Mutating a nanobody against an SMI1/KNR4 family protein

Target, an SMI1/KNR4 family protein from Metabacillus fastidiosus: MDHWTDMIAVMMSVKQEMQKYDKEKLWGYYLPETAAAESKITEAENCLGFFLDPYYKEFLKHANGWKGFSQTIDLFGTEELCQSEDMKYANMILNAIENSVIEESSFSRDQLLPIAATKTDKDLFVLTKWNKSSPRIVIWFAGEEVERFDNFKQFFLAMIDYNKDDLDYLKDHD

Starting nanobody, numbered sequentially along the chain: DVQLVESGGGLVQPGGSLRLSCAASESISKKRPFAWYRQGPGEQRELVAVIFRIQMIFYADSVKGRFTISRDNAKNMVYLLMSNLRPEDTAVYYCNRDRPEPWGQGTQVTVSS

Co-folded model of the target and the binder:
Amino acid sequence: MDHWTDMIAVMMSVKQEMQKYDKEKLWGYYLPETAAAESKITEAENCLGFFLDPYYKEFLKHANGWKGFSQTIDLFGTEELCQSEDMKYANMILNAIENSVIEESSFSRDQLLPIAATKTDKDLFVLTKWNKSSPRIVIWFAGEEVERFDNFKQFFLAMIDYNKDDLDYLKDHD
Amino acid sequence: DVQLVESGGGLVQPGGSLRLSCAASESISKKRPFAWYRQGPGEQRELVAVIFRIQMIFYADSVKGRFTISRDNAKNMVYLLMSNLRPEDTAVYYCNRDRPEPWGQGTQVTVSS
Repeated sequence: MDHWTDMIAVMMSVKQEMQKYDKEKLWGYYLPETAAAESKITEAENCLGFFLDPYYKEFLKHANGWKGFSQTIDLFGTEELCQSEDMKYANMILNAIENSVIEESSFSRDQLLPIAATKTDKDLFVLTKWNKSSPRIVIWFAGEEVERFDNFKQFFLAMIDYNKDDLDYLKDHD
Repeated sequence: DVQLVESGGGLVQPGGSLRLSCAASESISKKRPFAWYRQGPGEQRELVAVIFRIQMIFYADSVKGRFTISRDNAKNMVYLLMSNLRPEDTAVYYCNRDRPEPWGQGTQVTVSS
């Protein structure tokens, strides 16, 4: 059973605490977008030409994206996934990554779907499109590969941990 | 675990420039924030600049527009480029990624005629 409601609530709690301690207002603090209707998810898949990862799709049924998800990273919902200005920018960043970096990842650019990005740096999170028997992974690029996550759920949990690290920093420097 | 060593300080005239370096003993991860602090004579240590994992940067009001923090992960280096230096910038400068970990020896910056 997926526990998306609980995981989202944990992230909301962490971000609420961050806002309390972030006296310099380093980042924005936004609520997740309301759940995507099934028709919106289907519409996005039709536009993209492929089915979304099941973990990501289940997330979207609880929250249709999340601005300021982690620092200045925006987590995409259905409105961003196809032909948005945010997706155009994310694809521009993906295309700017050196070919050797992409080759070392064991994927091609056309196998990768941007799902989170920022406009303050070159950080980009991509989810693999190809759904073989192997796990569907998330990769964090920032010019180079920074980290990869076994699936979208593990990516989400890792971002909770990164936000907790930010909170600890804010508390230590309050 | 990571050892951070400050360097690049020295004596400089008002209006001058210096680039401070912070060398890490092992790979610097962009996942952690890095900060420069300074401590003037008889003063408490104060935060100067911070660089965060998604390259969000904070500067103390006293140095904003004059100082630039940057990071080179390939070289395991964090830098503080200081320009238009003033006598008030005279201090020992320290880099650190986590508080309250032990401070390094720092690097002395002296701005004087």

All structures and binding outcomes here are computed predictions, not measurements.

1. What does Arg53Tyr do in the nanobody's CDR2? The parent, meaning the best design so far, is the starting sequence, which has no reliable placement on the target and so no contacts to assign to Arg53. Result: Predicted binding is reduced. The candidate's placement is also uncertain, so contacts cannot explain the drop.

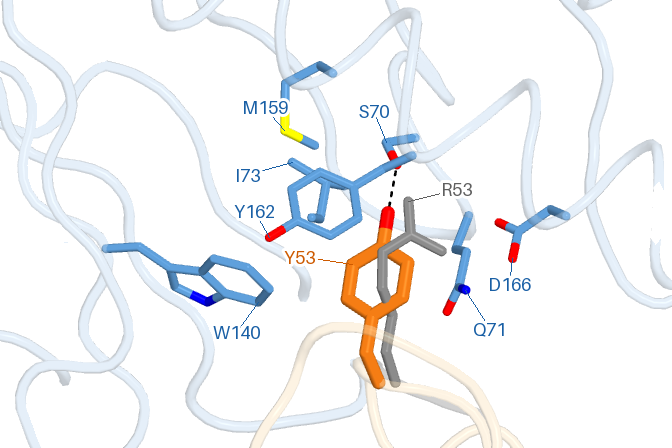
Arg53Tyr, with the old side chain in gray, the new one in orange, and target residues including Trp140, Tyr162 and Asp166 in blue. Only one of the repeated predictions is pictured each time, with dashes for its possible hydrogen bonds; some don't hold up in repeat predictions, and the text doesn't count them.

2. How does Lys31Phe/Pro33Met fare in CDR1? It replaces a positive charge and a rigid ring with larger hydrophobic side chains, and neither original residue has dependable contacts. Result: The candidate is inferior by the score. It still finds no settled position, and the two effects cannot be separated.

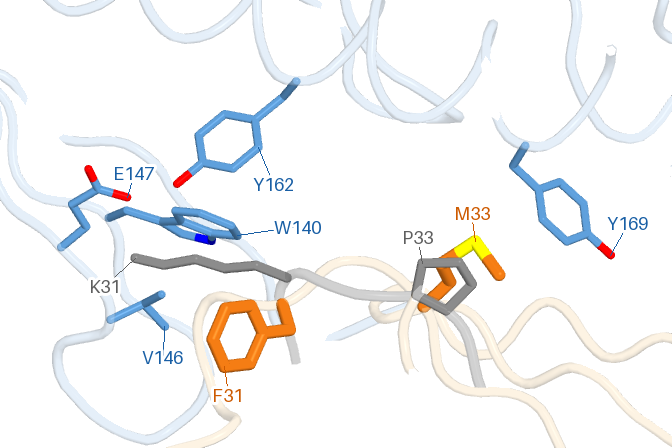
Lys31Phe/Pro33Met with the target's Trp140, Glu147, Tyr162 and Tyr169.

3. What happens with Gln55Gly/Pro100Ser? This removes a side chain from CDR2 and a proline from CDR3, neither with known partners. Result: Predicted binding is improved, and the pair is carried forward. The nanobody now has a well-defined position, yet Gly55 only grazes the target's Asp121 and Ser100 makes no lasting contact. Extra backbone freedom may let neighboring residues settle, though neither mutation can be credited alone.

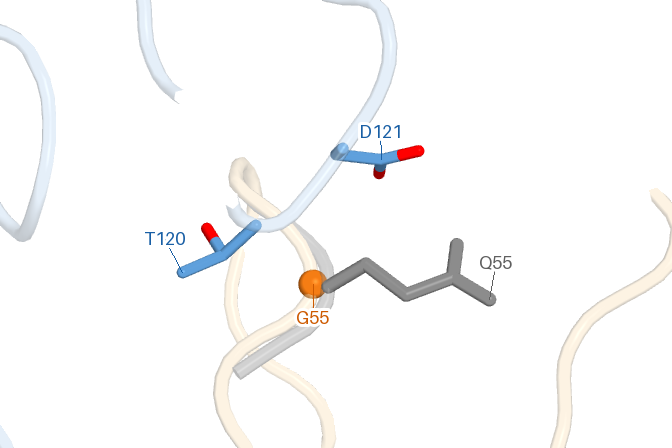
Gln55Gly with the target's Thr120 and Asp121.

4. What is the effect of Ile54Pro in CDR2? The parent's Ile54 rests against the target's Gln71, Ile73, Thr118 and Asp123, while its backbone hydrogen-bonds to Gln71 and Thr120. Result: The modelled interface deteriorates sharply, and the nanobody can no longer be placed reliably. Proline lacks a backbone NH and restricts the loop's shape, which probably disrupts that hydrogen bonding.

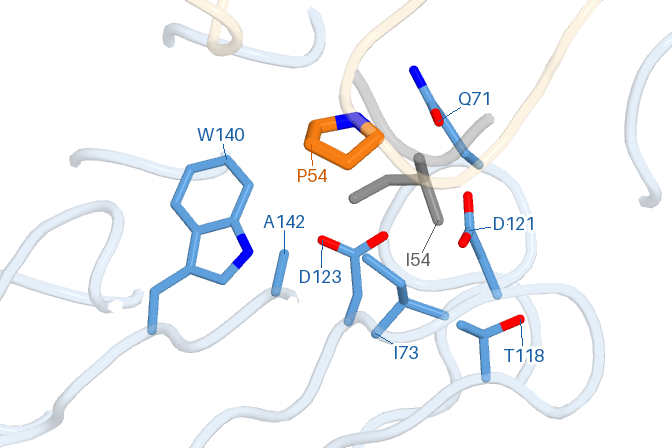
Ile54Pro with the target's Gln71, Ile73, Thr118 and Asp123.

5. What about Pro33Val? In the parent, this CDR1 proline lies against Tyr169, on a target helix. Result: The candidate is expected to be a much weaker binder, with no dependable docking position. Valine is similar in size and also nonpolar, so proline's ring shape or its hold on the backbone may be what matters.

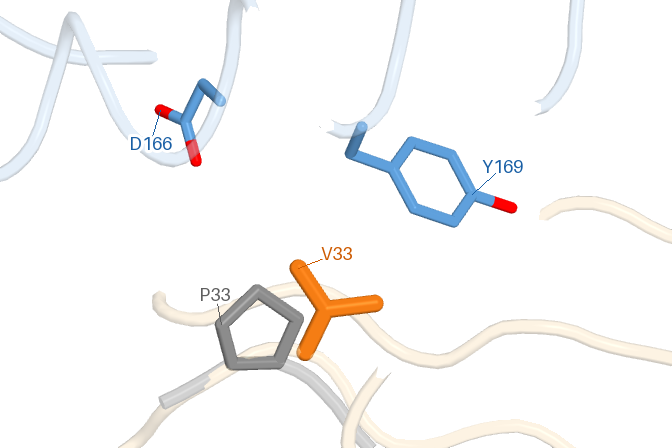
Pro33Val with the target's Asp166 and Tyr169.

6. How does Arg32Asn/Phe52Ile compare with the parent? Arg32 in CDR1 only brushes the target's Asp165, whereas Phe52 in CDR2 sits against Leu26, Trp27 and Tyr169. Result: Predicted binding is reduced, and the arrangement of the complex becomes uncertain. Losing an aromatic ring among these hydrophobic partners is a plausible cause, but the mutation at 32 may contribute.

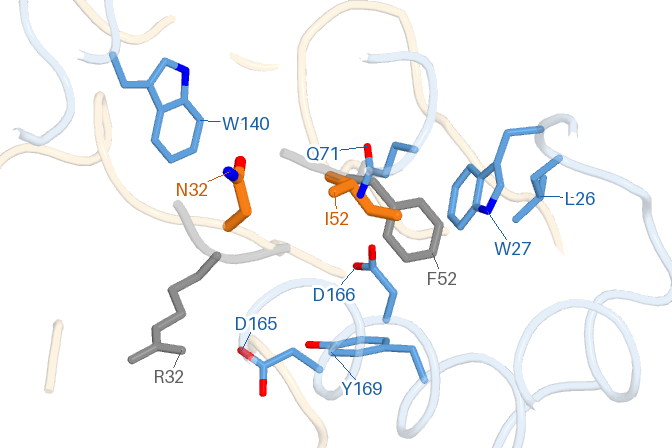
Arg32Asn/Phe52Ile laid onto the parent's pose, with the target's Leu26, Trp27, Asp165 and Tyr169.

7. What does reversing a CDR3 charge with Arg99Glu do? Arg99 lies against the target's Asp172 and forms a salt bridge with it. Result: The modelled interface improves, making this the new parent. Glu99 only just reaches the target's His173, but the neighboring Asp98 now leans on Tyr169. Elsewhere, the nanobody's Arg53 loses a hydrogen bond to Asn163, and its Met56 loses contact with Thr72. The salt bridge is evidently dispensable in the model. CDR3 may sit more comfortably without it, though the contacts do not clearly explain the gain.

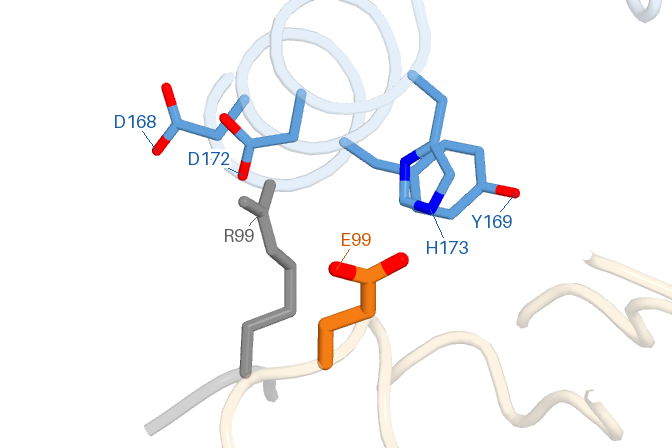
Arg99Glu with the target's Tyr169, Asp172 and His173.

8. What follows from Lys31Ile/Arg53Ser, which removes two positive charges? Lys31 runs along the target's Trp140, Val146 and Tyr162 and forms a salt bridge with Glu147. Arg53 contacts Gln71, Trp140 and Tyr162, hydrogen-bonds to Ser70 and pairs with Asp166. Result: The candidate is far inferior by the score and has no stable placement. Both original side chains can lay a long stem against aromatic rings while reaching a carboxylate. The replacements cannot, which probably explains the loss, although the share of each is unknown.

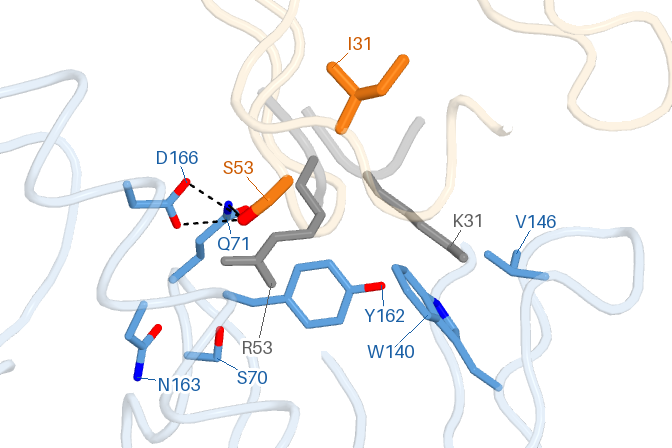
Lys31Ile/Arg53Ser with the target's Trp140, Val146, Tyr162 and Asp166.

9. How does Arg53Tyr behave in the current parent? Here Arg53 has defined partners on the target, including Ser70, Trp140, Tyr162 and the oppositely charged Asp166. Result: Predicted binding is greatly reduced, and the docking becomes unreliable. Tyrosine keeps bulk and a polar tip but has no positive charge, suggesting that this site needs arginine's charge, flexible reach or both.

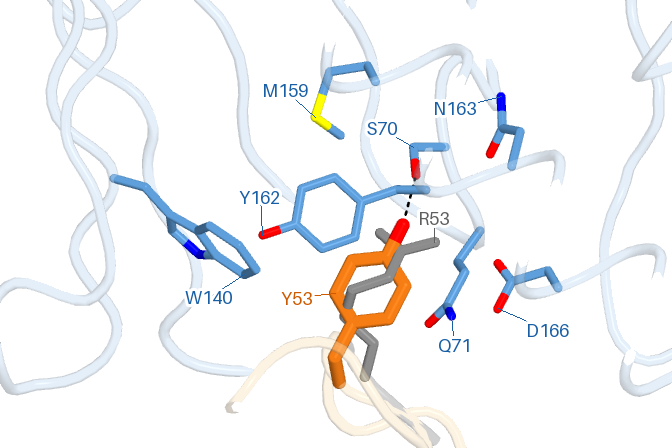
Arg53Tyr with the target's Ser70, Trp140, Tyr162 and Asp166.

10. What does a polar residue do at position 33? Pro33Asn puts an amide in place of the ring that meets the target's Tyr169. Result: The modelled interface deteriorates badly. Asn33 makes hydrogen bonds to the target's Gln71 and Asp166, but its own contact with Tyr169 is gone, as are those of the nanobody's Lys31 with Trp140 and Asp98 with Tyr169. The new bonds apparently cannot make up for the lost packing. As with valine, a change in CDR1's shape may be involved.

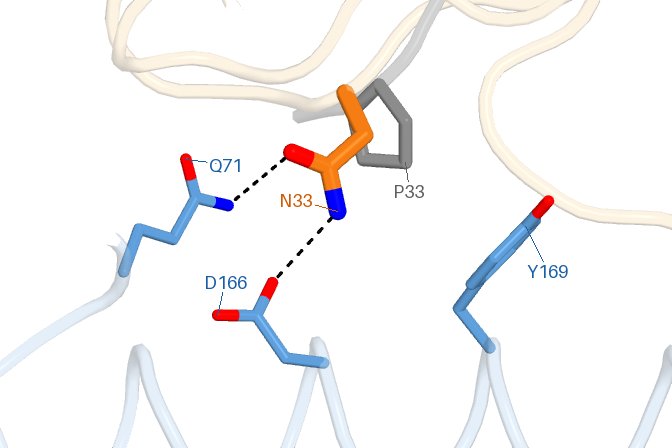
Pro33Asn with the target's Gln71, Asp166 and Tyr169.

11. How does Phe52Arg fare? It exchanges the CDR2 ring that nestles among the target's Leu26, Trp27 and Tyr169 for a long, charged side chain. Result: A much weaker binder is expected, with no trustworthy placement. Although the target's Asp165 and Asp166 are nearby, the immediate partners are hydrophobic and probably suit a flat, nonpolar ring better than a charge that must shed water.

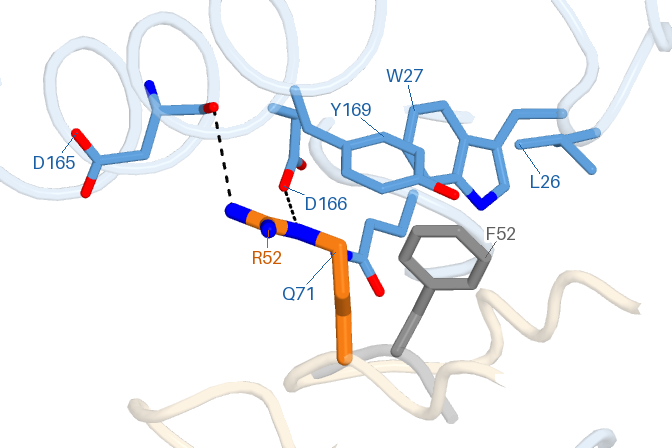
Phe52Arg with the target's Leu26, Trp27, Asp166 and Tyr169.

12. What changes with Ile54Met? The branched Ile54, which contacts the target's Gln71, Ile73, Thr118 and Asp123, gives way to a longer, more flexible side chain. Result: The candidate is superior by the score and becomes the parent. Met54 keeps the backbone hydrogen bonds to Gln71 and Thr120 and gives up Thr118 while reaching Phe125 and Trp140 on the target's strands. The nanobody's Arg53 also gains a backbone hydrogen bond to Gln71, and its Met56 meets Leu26. Methionine seems to fill hydrophobic space that isoleucine leaves empty.

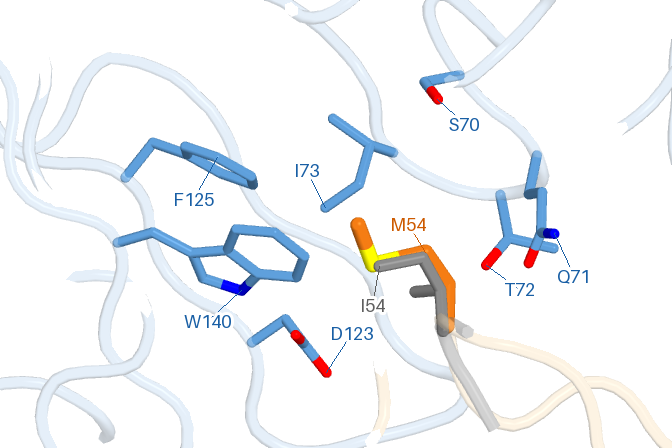
Ile54Met with the target's Gln71, Ile73, Phe125 and Trp140.

13. What is the effect of Lys30Arg, which keeps the charge? Lys30 in CDR1 forms salt bridges with the target's Asp121 and Asp123 and lies against Ala142. Result: Predicted binding is sharply reduced, and the complex loses its defined arrangement. Charge alone is apparently not enough. Lysine's compact tip may fit by these aspartates where arginine's broad, flat group cannot, but there are no reliable new contacts to confirm this.

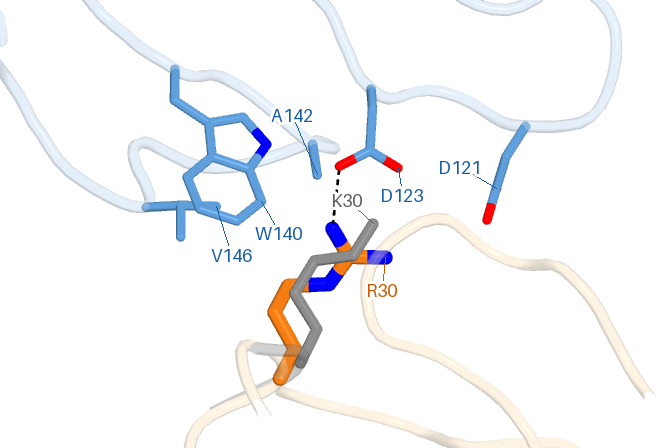
Lys30Arg with the target's Asp121, Asp123 and Ala142.

14. What does an aromatic ring do at position 54? Met54Phe replaces the flexible side chain that touches the target's Gln71, Ile73, Asp123, Phe125 and Trp140. Result: The candidate is expected to be a stronger binder and takes over as parent. Phe54 retains those partners and the backbone hydrogen bonds, and adds Ser70 and Met159. The ring probably fills the pocket more completely, enough to outweigh the neighboring Arg53 losing its hydrogen bond to Ser70 and its contacts with Gln71.

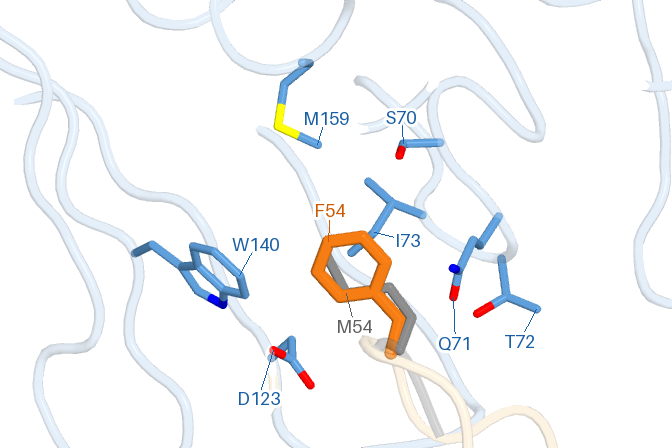
Met54Phe with the target's Ser70, Ile73, Trp140 and Met159.

15. How does Phe54Asp compare? It puts a short, acidic side chain in place of the ring that lies among the target's Ile73, Phe125, Trp140 and Met159. Result: The modelled interface deteriorates severely, leaving no credible docking position. Aspartate would likely leave the pocket underfilled and bring a negative charge into hydrophobic surroundings, close to the target's own Asp123.

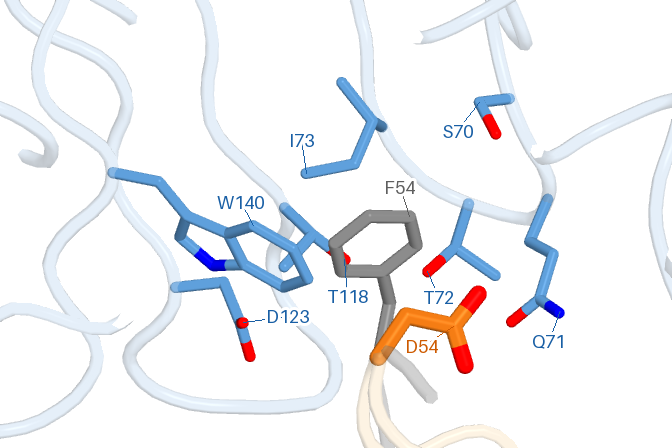
Phe54Asp laid onto the parent's pose, with the target's Ile73, Asp123 and Trp140.

16. What happens when Pro33Val/Arg53Ser alters CDR1 and CDR2 together? Pro33 rests on the target's Tyr169, while Arg53 lies against Trp140 and Tyr162 and forms its salt bridge with Asp166. Result: The candidate is far inferior by the score, and its position is unresolved. Pro33Val alone was already costly in an earlier parent, and serine cannot match arginine's reach or charge, so both may contribute.

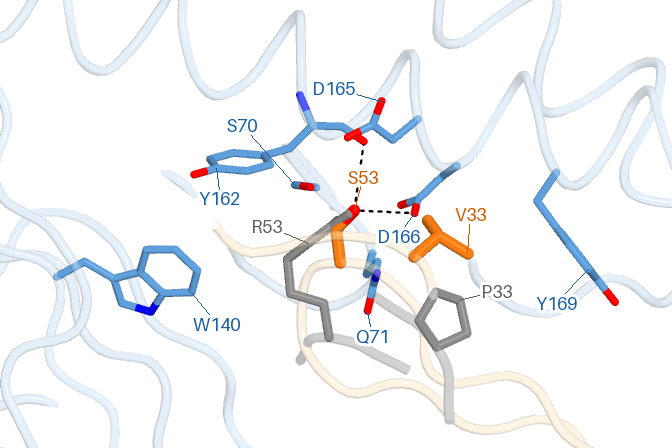
Pro33Val/Arg53Ser with the target's Trp140, Tyr162, Asp166 and Tyr169.

The best design overall is candidate 14, which carries Ile54Phe/Gln55Gly/Arg99Glu/Pro100Ser. Its predicted binding is greatly improved over the start, and its interface is modelled with confidence.

Final sequence: DVQLVESGGGLVQPGGSLRLSCAASESISKKRPFAWYRQGPGEQRELVAVIFRFGMIFYADSVKGRFTISRDNAKNMVYLLMSNLRPEDTAVYYCNRDESEPWGQGTQVTVSS

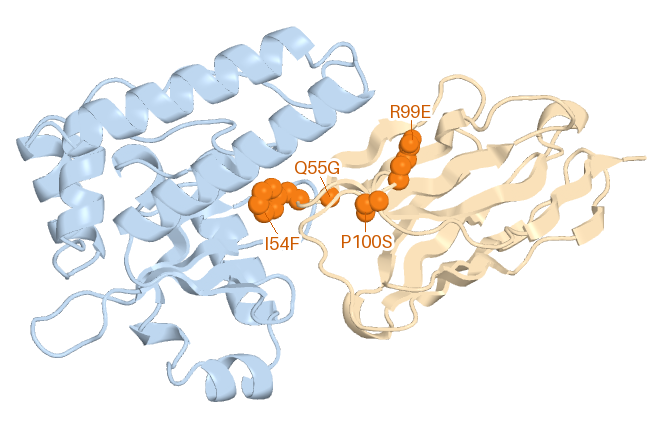
The whole final complex, with the target in pale blue, the nanobody in pale orange and the side chains that differ from the start as orange spheres.

What does this target want from a binder? The predictions favor a large hydrophobic side chain at nanobody position 54, in the pocket lined by the target's Ile73, Phe125, Trp140 and Met159. Phenylalanine does best, followed by methionine and then isoleucine, each with its backbone hydrogen-bonded to Gln71 and Thr120. They also favor the nanobody's Phe52 against Leu26, Trp27 and Tyr169, and its Pro33 against Tyr169. Its Met56 and Phe58 extend the packing around Leu26, and its Asp98 also meets Tyr169, though these three were never varied.

Around that core, the modelled interface pairs positive nanobody side chains with the target's acids: Lys30 with Asp121 and Asp123, Lys31 with Glu147, Arg53 with Asp166, and the untested framework Arg71 with Asp121. Lys31 was only changed alongside other residues, so its importance is less certain. Away from the core, the predictions favor Gly55 and Ser100 as a pair, and glutamate over arginine at 99.

They disfavor proline or aspartate at 54, arginine at 52 or 30, tyrosine at 53, and valine or asparagine at 33. On this surface, a matching charge or a new hydrogen bond is not predicted to be enough without a close fit.